The target was a B12-binding domain-containing protein from Alphaproteobacteria, possibly a single domain of it.

Target sequence: MPEFQPLHQARSLSADNSGVSFFASQVVSLLADRSVKSVVEPHEQLIAGLITASLSGTKAAFSGLLTEVKRARISLAALSDVYIPIAARRMGQSWLDDELSWIDVTIGVGRLQSLLREIGTAWVADQAGDTGHGTVMLIVPEREQHTLGPMVATGQLRRYGVSVCLRIAPSFNELRSLMAARHFDGVMISVATKEKLESAAKTIQFLKTIMSSPTPIVVGGAVMSKVEDPASCTGADFSSNDIGAALEVMGLKFDAFCVLKRA

Starting nanobody, numbered sequentially along the chain: QVQLQESGGGLVQPGGSLRLSCAASGSTFSRYDMGWYRQAPGKQREQVATIRRSGRTEYADSVKGRFTISRDNAKNTVYLQMNSLKPEDTAVYYCNAAWLGEDFRILVSWGQGTQVTVSS

Structure prediction before any mutation:
């Protein structure tokens, strides 16, 4: 099948992600000094600005968004964990409400994923040579475009000081090589749908055959809202979308106070 | 998860008409946005016509007034009526379906395509 290039996107295929990259570099710098805060009520103007900027992709739209980010006094963690996911969900709802085309949503959500990826590299750079609080493999067992949730989880793990090895749809040979080459304190499996639970179970069973010592396995993802106990269905040791709880099962309990750095 | 099968392509003279059909398998056809796209040799695939779950339609400028997209949810089928065909309409025509999946991303499925050739 030829690679998809919709005509509506012909102009947007020439549009680069320079707006996203500009915004990402500015917010990493701008938010470097802000402390992490709980988000009780997300700022609606910021969500709307994210949607508008993500759909247009222009530096002008992202410059306007930067002004809103400055006024909102949010942290980089809040942008990653709260605002970007809400913006993505709202674009999907706008498709349901006949307000956006499927092409518009694909472009907009894709830009949010690129933004999340770019701000996440700031946390990787901070961890260089400084992590001592564990190593976790994060697996998405099947090839699907499910990168938003796992990318958010990766950022959360890194903010706890955990070194993260993210793998999308790894082969069993790849998993064997990774487990032989390095020590992992835990494995996390991200599953989006009930239909992927069988693949997750096969992956977990395989991992258990190659472990030299018991390594905790935690399952999570969107499937948590669709199945009562994914751990029992897959053979994982624990089911959770709470990163802190997952780390506790792995013996990697952290005082959040001690390891988090500004990006 | 949804399988799409196009039919109705063929060879036709300029000025002629063809009706393309795309049958969808699977469960909830009424949830899909449906569309027709085409790809000529050496060119990129382009949107021809789309029809939303609501029935709202959209057409490429090059086909407005000549092509009509419609859907029959009872038959799980989308149609493209192509009138006043021109040599420039020669292409492989693809049907697609789009729907909302997990994490609010859009999922898309494509048919195999059906050839339309307009020549004297």
């Amino acid at each position: 099948m030829p690679e998809f290039q919709p005509l509506h996107q012909a102009r947007s295929l020439s549009a680069d992600n320079s707006g996203v990259s500009f915004f990402a570099s500015q917010v990493v710098s701008l938010l470097a000094d802000r402390s992490v805060k709980s988000v009780v009520e997300p700022h609606e103007q910021l969500i709307a600005g994210l949607i508008t900027a993500s759909l247009s992709g222009t530096k002008a739209a992202f410059s306007g968004l930067l002004t809103e980010v400055k006024r909102a006094r949010i942290s980089l963690a809040a942008l990653s964990d709260v605002y970007i996911p809400i913006a993505a969900r709202r674009m999907g709802q706008s498709w349901l409400d006949d307000e956006l085309s499927w092409i518009d949503v694909t472009i907009g959500v894709g830009r949010l994923q690129s933004l999340l990826r770019e701000i996440g590299t700031a946390w990787v750079a901070d961890q260089a040579g400084d992590t001592g609080h564990g190593t976790v493999m994060l697996i998405v067992p099947e090839r699907e475009q499910h990168t938003l949730g796992p990318m958010v989880a990766t950022g959360q793990l890194r903010r706890y000081g955990v070194s993260v090895c993210l793998r999308i749809a790894p082969s069993f040979n790849e998993l064997r090589s990774l487990m032989a080459a390095r020590h992992f304190d835990g494995v996390m499996i991200s599953v989006a749908t009930k239909e992927k639970l069988e693949s997750a179970a096969k992956t977990i069973q395989f991992l258990k055959t190659i472990m030299s010592s018991p390594t905790p396995i935690v399952v999570g993802g969107a499937v948590m809202s669709k199945v009562e106990d994914p751990a029992s269905c897959t053979g994982a040791d624990f089911s959770s979308n709470d990163i802190g709880a997952a780390l506790e099962v792995m013996g990697l309990k952290f005082d959040a106070f001690c390891v988090l750095k500004r990006a | 998860q949804v399988q799409l099968q196009e039919s109705g392509g063929g060879l036709v003279q300029p000025g002629g008409s063809l009706r393309l059909s795309c049958a969808a398998s699977g469960s909830t056809f009424s949830r899909y946005d449906m569309g027709w796209y085409r790809q000529a040799p050496g060119k990129q695939r382009e949107q021809v016509a789309t029809i939303r779950r609501s029935g709202r339609t959209e057409y490429a400028d090059s086909v407005k007034g000549r092509f009509t997209i419609s859907r029959d949810n009872a038959k799980n089928t989308v149609y493209l009526q192509m009138n006043s065909l021109k040599p420039e309409d020669t292409a492989v025509y693809y049907c697609n379906a789009a729907w909302l999946g997990e994490d609010f991303r859009i999922l898309v499925s494509w048919g195999q395509g059906t050839q339309v050739t307009v020549s004297s």

Every structure here, and every gain, loss or lack of change in binding, was a computational estimate rather than a measurement.

## Round 1: Arg52 and Trp99

The nanobody received leucine in place of Arg52 in CDR2 and alanine in place of Trp99 in CDR3. Arg52 had formed a salt bridge with target Asp98 and a hydrogen bond to the backbone of target Leu100, while Trp99 only grazed target Trp95.

The variant was predicted to bind far worse than its parent, the starting design, and was dropped. It could not be placed reliably on the target. Leucine can make neither of arginine's polar bonds, a likely cause, though the alanine may have contributed.

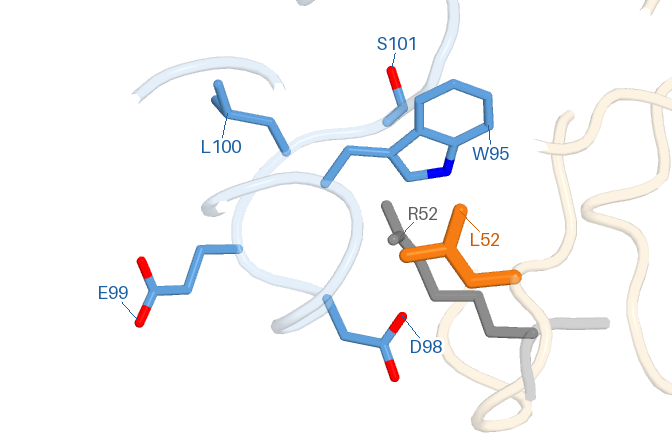
Leucine in place of Arg52 near target Asp98 and Leu100, with the old side chain gray, the new one orange and target residues blue. These views use one predicted model apiece and draw its polar contacts as dashes; some don't hold up in repeat predictions, and the text doesn't count them.

## Round 2: Arg105 and Ile106

CDR3 took leucine in place of Arg105 and proline in place of Ile106. The arginine had hydrogen-bonded to the backbone of target Gln145, and the isoleucine had rested against target Trp95, Trp102 and Val105.

This pair was expected to enhance affinity, and the variant became the parent. The pose shifted, bringing Leu105 against target Ala88, Val109 and His146. Pro106 kept isoleucine's partners and added a backbone hydrogen bond to His146. Leucine plausibly suited this largely nonpolar patch, while proline's ring may have stiffened the loop.

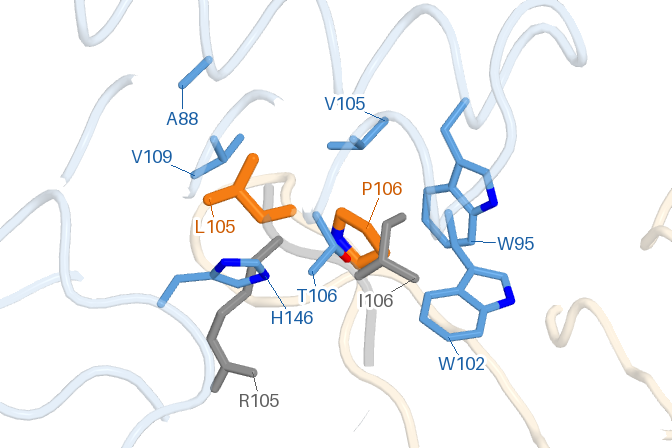
Leucine in place of Arg105 and proline in place of Ile106, with target Trp95, Trp102, Val109 and His146.

## Round 3: Leu100 and Leu107

Next came glutamate in place of Leu100 and valine in place of Leu107, both in CDR3. The leucines had touched target Trp95 and Leu96, and target Gln145, respectively.

The design ranked higher and took over as parent. Glu100 retained only Leu96, and Val107 hardly reached Gln145, so their own contacts did not explain the gain. The loop may have settled differently, since binder Asn96 now met target Trp102 and binder Asp103 met target Arg89, although other contacts were lost.

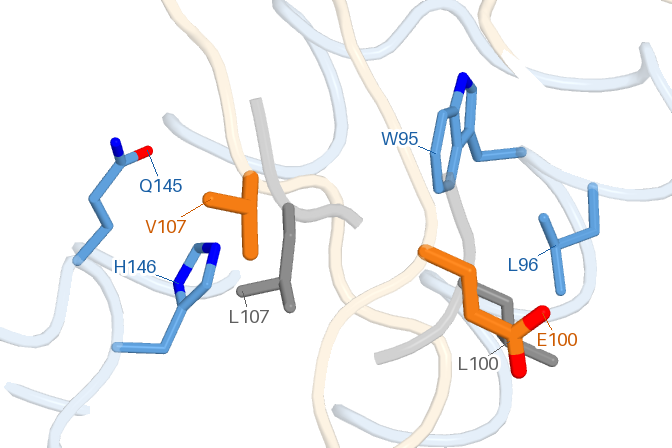
Glutamate in place of Leu100 and valine in place of Leu107, with target Trp95, Leu96 and Gln145.

## Round 4: Leu105 and Pro106

This round put arginine in place of Leu105, which lay against target Val109 and His146, and valine in place of Pro106, which sat against both target tryptophans, Trp95 and Trp102.

The mutations were predicted to diminish binding sharply, and the parent stayed. No dependable pose emerged. A charge on the nonpolar patch, a looser loop, or both could have been responsible.

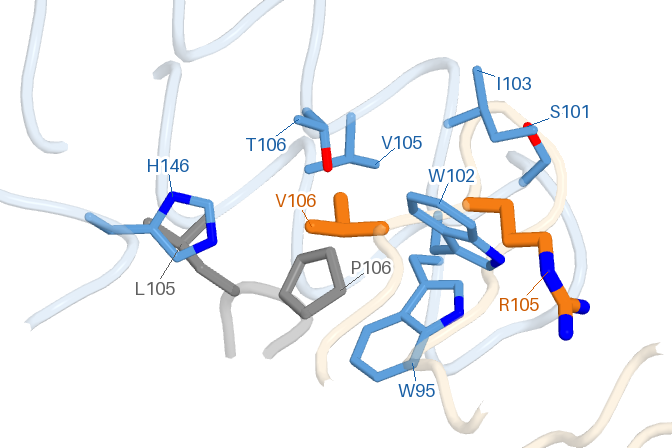
Arginine in place of Leu105 and valine in place of Pro106, overlaid on the parent's pose near target Trp95, Trp102 and His146.

## Round 5: Asp33 and Asn96

The mutations were serine in place of Asp33 in CDR1 and aspartate in place of Asn96 in CDR3. The original residues had hydrogen-bonded to target Trp95 and Trp102, respectively.

The variant was expected to be a weaker binder and was set aside. Both new residues touched Trp102, but both hydrogen bonds vanished, as did the one from framework Tyr37 to Trp102. The target's tryptophans apparently rewarded well-placed polar partners as well as nonpolar cover.

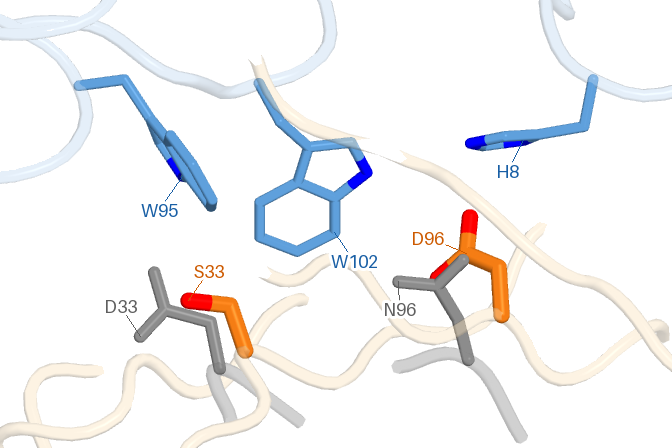
Serine in place of Asp33 and aspartate in place of Asn96, with target Trp95 and Trp102.

## Round 6: Asn96 and Pro106

Aspartate in place of Asn96 was now paired with valine in place of Pro106. Both parent residues had contacted target Trp102.

The design ranked far lower, leaving the parent unchanged, and its position on the target was uncertain. Asp96 had been compatible with a defined pose in round 5, so suspicion fell on the valine, although it was not tested alone.

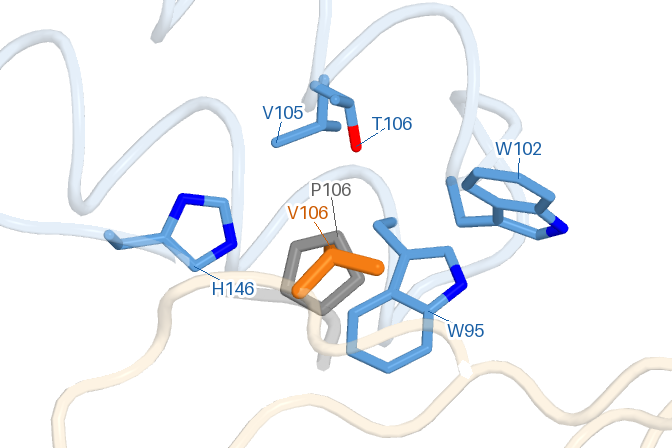
Valine in place of Pro106, overlaid on the parent's pose beside target Trp95, Trp102 and Val105.

## Round 7: Tyr32, Thr57 and Trp99

Each CDR carried a mutation: leucine in place of Tyr32, isoleucine in place of Thr57 and valine in place of Trp99. The first two positions had no lasting target contact, and Trp99 merely brushed target Trp95.

The combination was predicted to boost binding and became the new parent. The new side chains engaged the target no more than the old. However, binder Asp103 gained a salt bridge to target Arg89, binder Phe104 leaned on that arginine, and binder Ala98 reached Trp95. The benefit was probably indirect, perhaps through loop shape, and could not be assigned to one mutation.

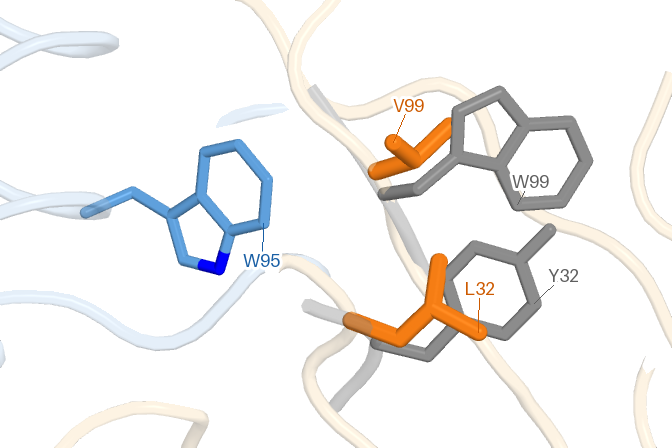
Leucine in place of Tyr32 and valine in place of Trp99, with target Trp95.

## Round 8: Arg52, Pro106 and Val108

This variant had isoleucine in place of Arg52, leucine in place of Pro106 and threonine in place of Val108. Arg52 had paired with target Asp98, while Pro106 and Val108 had touched target Trp102 and made backbone hydrogen bonds to target His146 and Gln145, respectively.

It was predicted to bind much worse and was discarded. With no trustworthy pose, the cause was unclear, but removing the salt bridge while altering CDR3 may have weakened separate anchors at once.

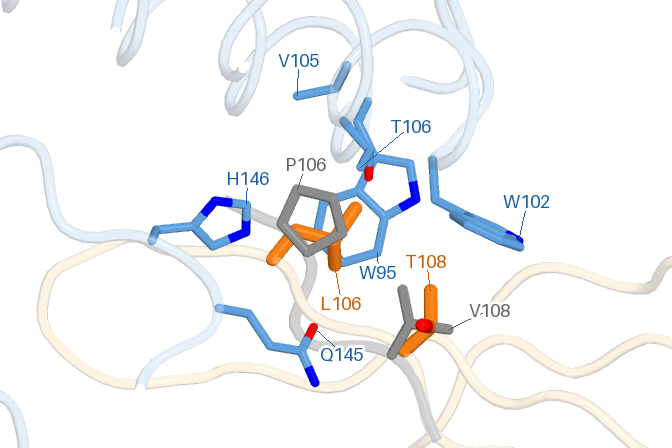
Leucine in place of Pro106 and threonine in place of Val108, overlaid on the parent's pose near target Trp102, Gln145 and His146.

## Round 9: Leu105 and Pro106

Rings were introduced, with phenylalanine in place of Leu105 and histidine in place of Pro106. Both parent residues had contacted target His146, the proline through a backbone hydrogen bond.

The variant ranked far below the parent, which was retained. Phe105 additionally reached target Ala88, and His106 hydrogen-bonded to target Thr106. But the bond to His146 disappeared, and binder Arg52 lost its bonds to the backbone of target Trp95 and Leu100. The bulkier rings may have gained local contacts by disturbing the wider fit.

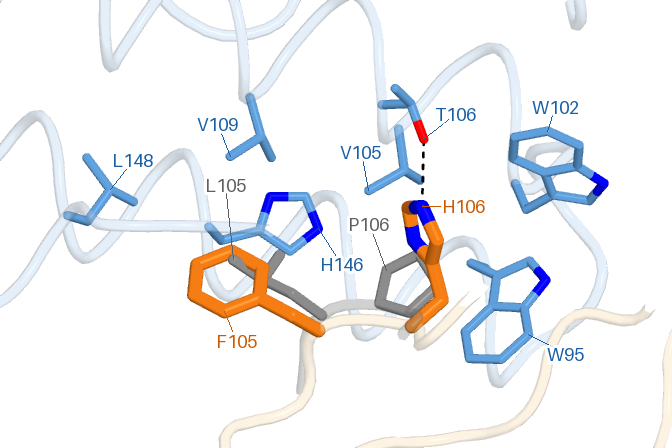
Phenylalanine in place of Leu105 and histidine in place of Pro106, with target Thr106, Val109 and His146.

## Round 10: Phe104 and Pro106

Here CDR3 carried tryptophan in place of Phe104 and arginine in place of Pro106. Phe104 had lain across target Arg89, Gly92, Gln93 and Leu96, and Pro106 against the target tryptophans.

These mutations were expected to reduce affinity greatly and were not kept. The complex could not be modelled with confidence. Both side chains were larger, so crowding against the target's helices was a plausible cause.

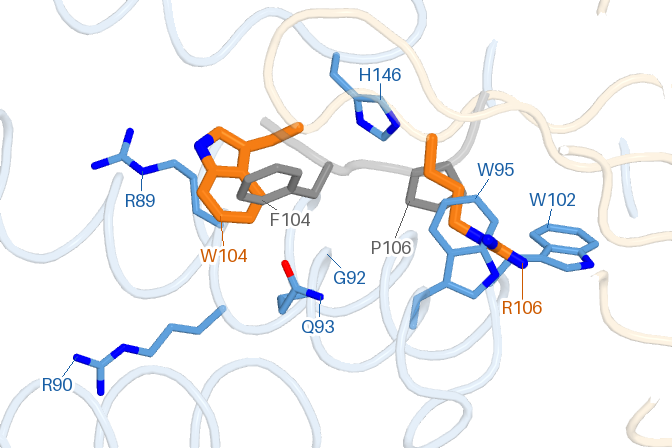
Tryptophan in place of Phe104 and arginine in place of Pro106, overlaid on the parent's pose near target Arg89, Gly92 and Trp95.

## Round 11: Ala98, Leu105 and Val108

The nanobody took tyrosine in place of Ala98, valine in place of Leu105 and proline in place of Val108. Ala98 had touched both target tryptophans, Leu105 had met target Val109 and His146, and Val108 had bonded through its backbone to target Gln145.

The result was expected to be a far weaker binder, so the parent stood. No convincing pose was found. Tyrosine may have been too large, valine too short, or proline, which lacks a backbone NH, unsuited to the pairing with Gln145.

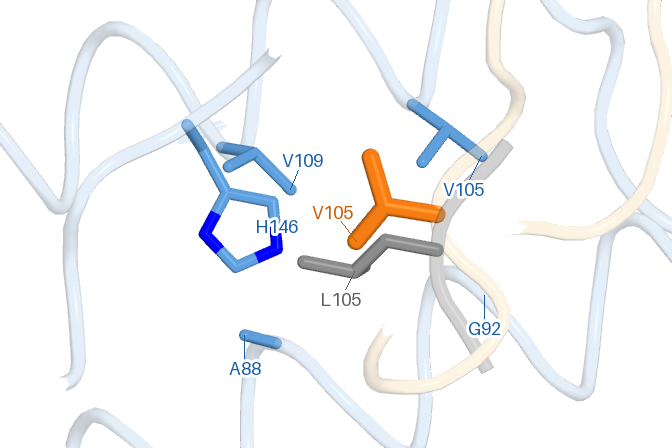
Valine in place of Leu105, with target Ala88, Val109 and His146.

## Round 12: Glu100 and Pro106

Two starting residues returned, with leucine in place of Glu100 and isoleucine in place of Pro106. Glu100 had touched target Leu96, and Pro106 target Trp95, Trp102, Val105 and His146.

The design ranked much lower and was dropped. Leu100 regained Trp95, and Ile106 kept the backbone bond to His146 but lost Trp102. The salt bridge from binder Asp103 to target Arg89 also broke. The His146 bond was evidently not enough, and the loop's overall shape probably mattered too.

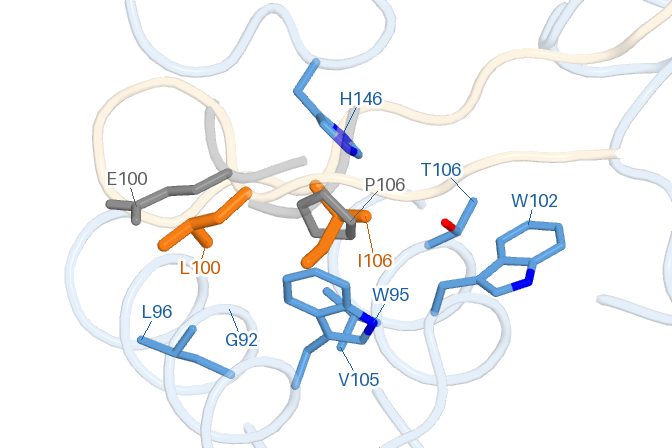
Leucine in place of Glu100 and isoleucine in place of Pro106, with target Trp95, Leu96, Trp102 and His146.

## Round 13: Leu105 and Pro106

Arginine in place of Leu105 and valine in place of Pro106 were tried again, now on the round 7 parent. The original pair had covered target Trp95, Trp102, Val105, Val109 and His146.

Binding was predicted to be far worse, and the parent remained. The nanobody shifted, and neither new residue held a stable target contact, suggesting that the leucine and proline together had helped seat CDR3.

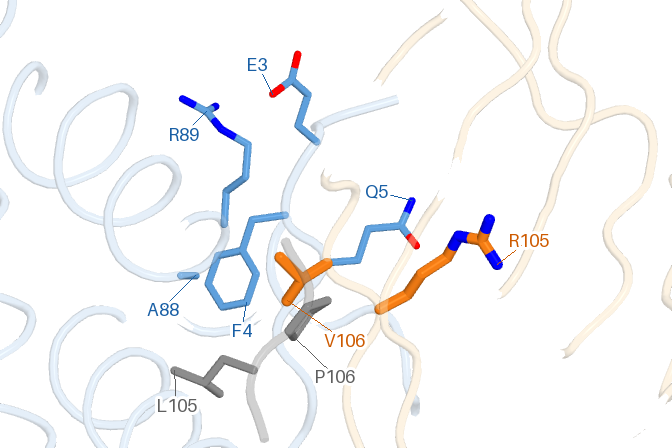
Arginine in place of Leu105 and valine in place of Pro106, with the parent overlaid on the new pose near target Phe4, Ala88 and Arg89.

## Round 14: Asp33 and Ser54

This round placed phenylalanine in place of Asp33 in CDR1 and methionine in place of Ser54 in CDR2. The old residues had hydrogen-bonded to target Trp95 and Asp98, respectively.

The pair was predicted to diminish binding and was not adopted. Phe33 touched target Trp102 instead of Trp95, as serine had. Met54 met target Asp97 and bonded to Asp98 through its backbone, but binder Arg52 lost its salt bridge. Nonpolar side chains probably suited this polar network poorly.

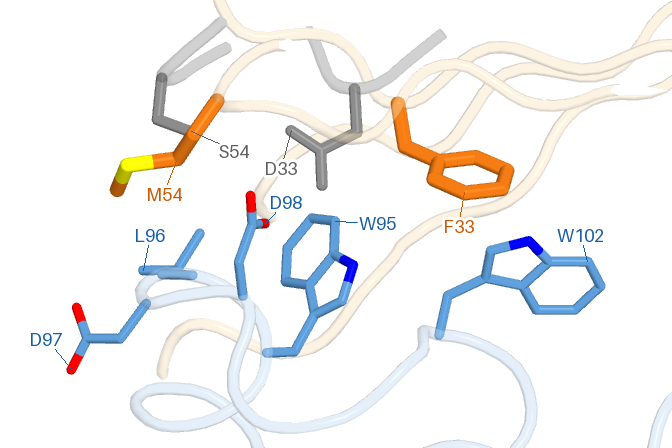
Phenylalanine in place of Asp33 and methionine in place of Ser54, with target Trp95, Asp97, Asp98 and Trp102.

## What the predictions favored

The best design came from round 7 and carried the mutations of rounds 2, 3 and 7. It was predicted to bind far better than the start, with a confidently modelled interface.

Final sequence: QVQLQESGGGLVQPGGSLRLSCAASGSTFSRLDMGWYRQAPGKQREQVATIRRSGRIEYADSVKGRFTISRDNAKNTVYLQMNSLKPEDTAVYYCNAAVEGEDFLPVVSWGQGTQVTVSS

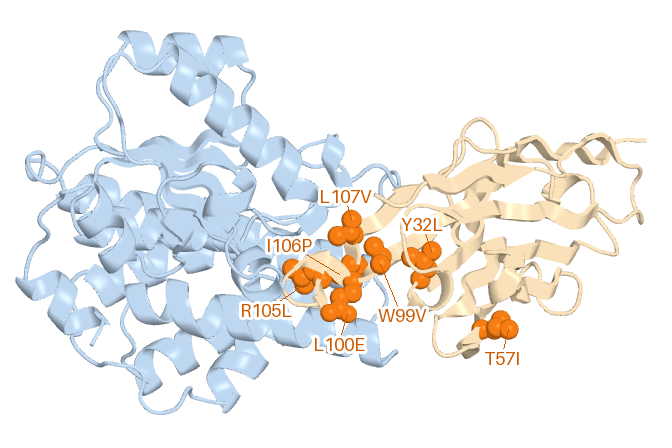
The final complex, with the target pale blue, the nanobody pale orange and side chains differing from the start as orange spheres.

The predictions favored compact, nonpolar cover for target Trp95, Trp102, Val105 and Val109, supplied by binder Ala98, Leu105, Pro106 and Val108. Every variant that replaced Pro106 ranked far lower, though each also carried another mutation. Binder Phe104 covered the helix around target Gly92, and framework Tyr37, Arg45 and Trp110 met target Phe4.

Around this core, the models favored precise polar partners: binder Asp33 for target Trp95, binder Asn96 and Tyr37 for target Trp102, binder Arg52 and Ser54 for target Asp98, and binder Asp103 for target Arg89. The CDR3 backbone paired with target Gln145 and His146.

As far as these combined mutations could show, the changes to avoid were added bulk or positive charge at binder positions 104 to 106, a large residue at 98, and loss of the polar side chains at 33, 52 and 54.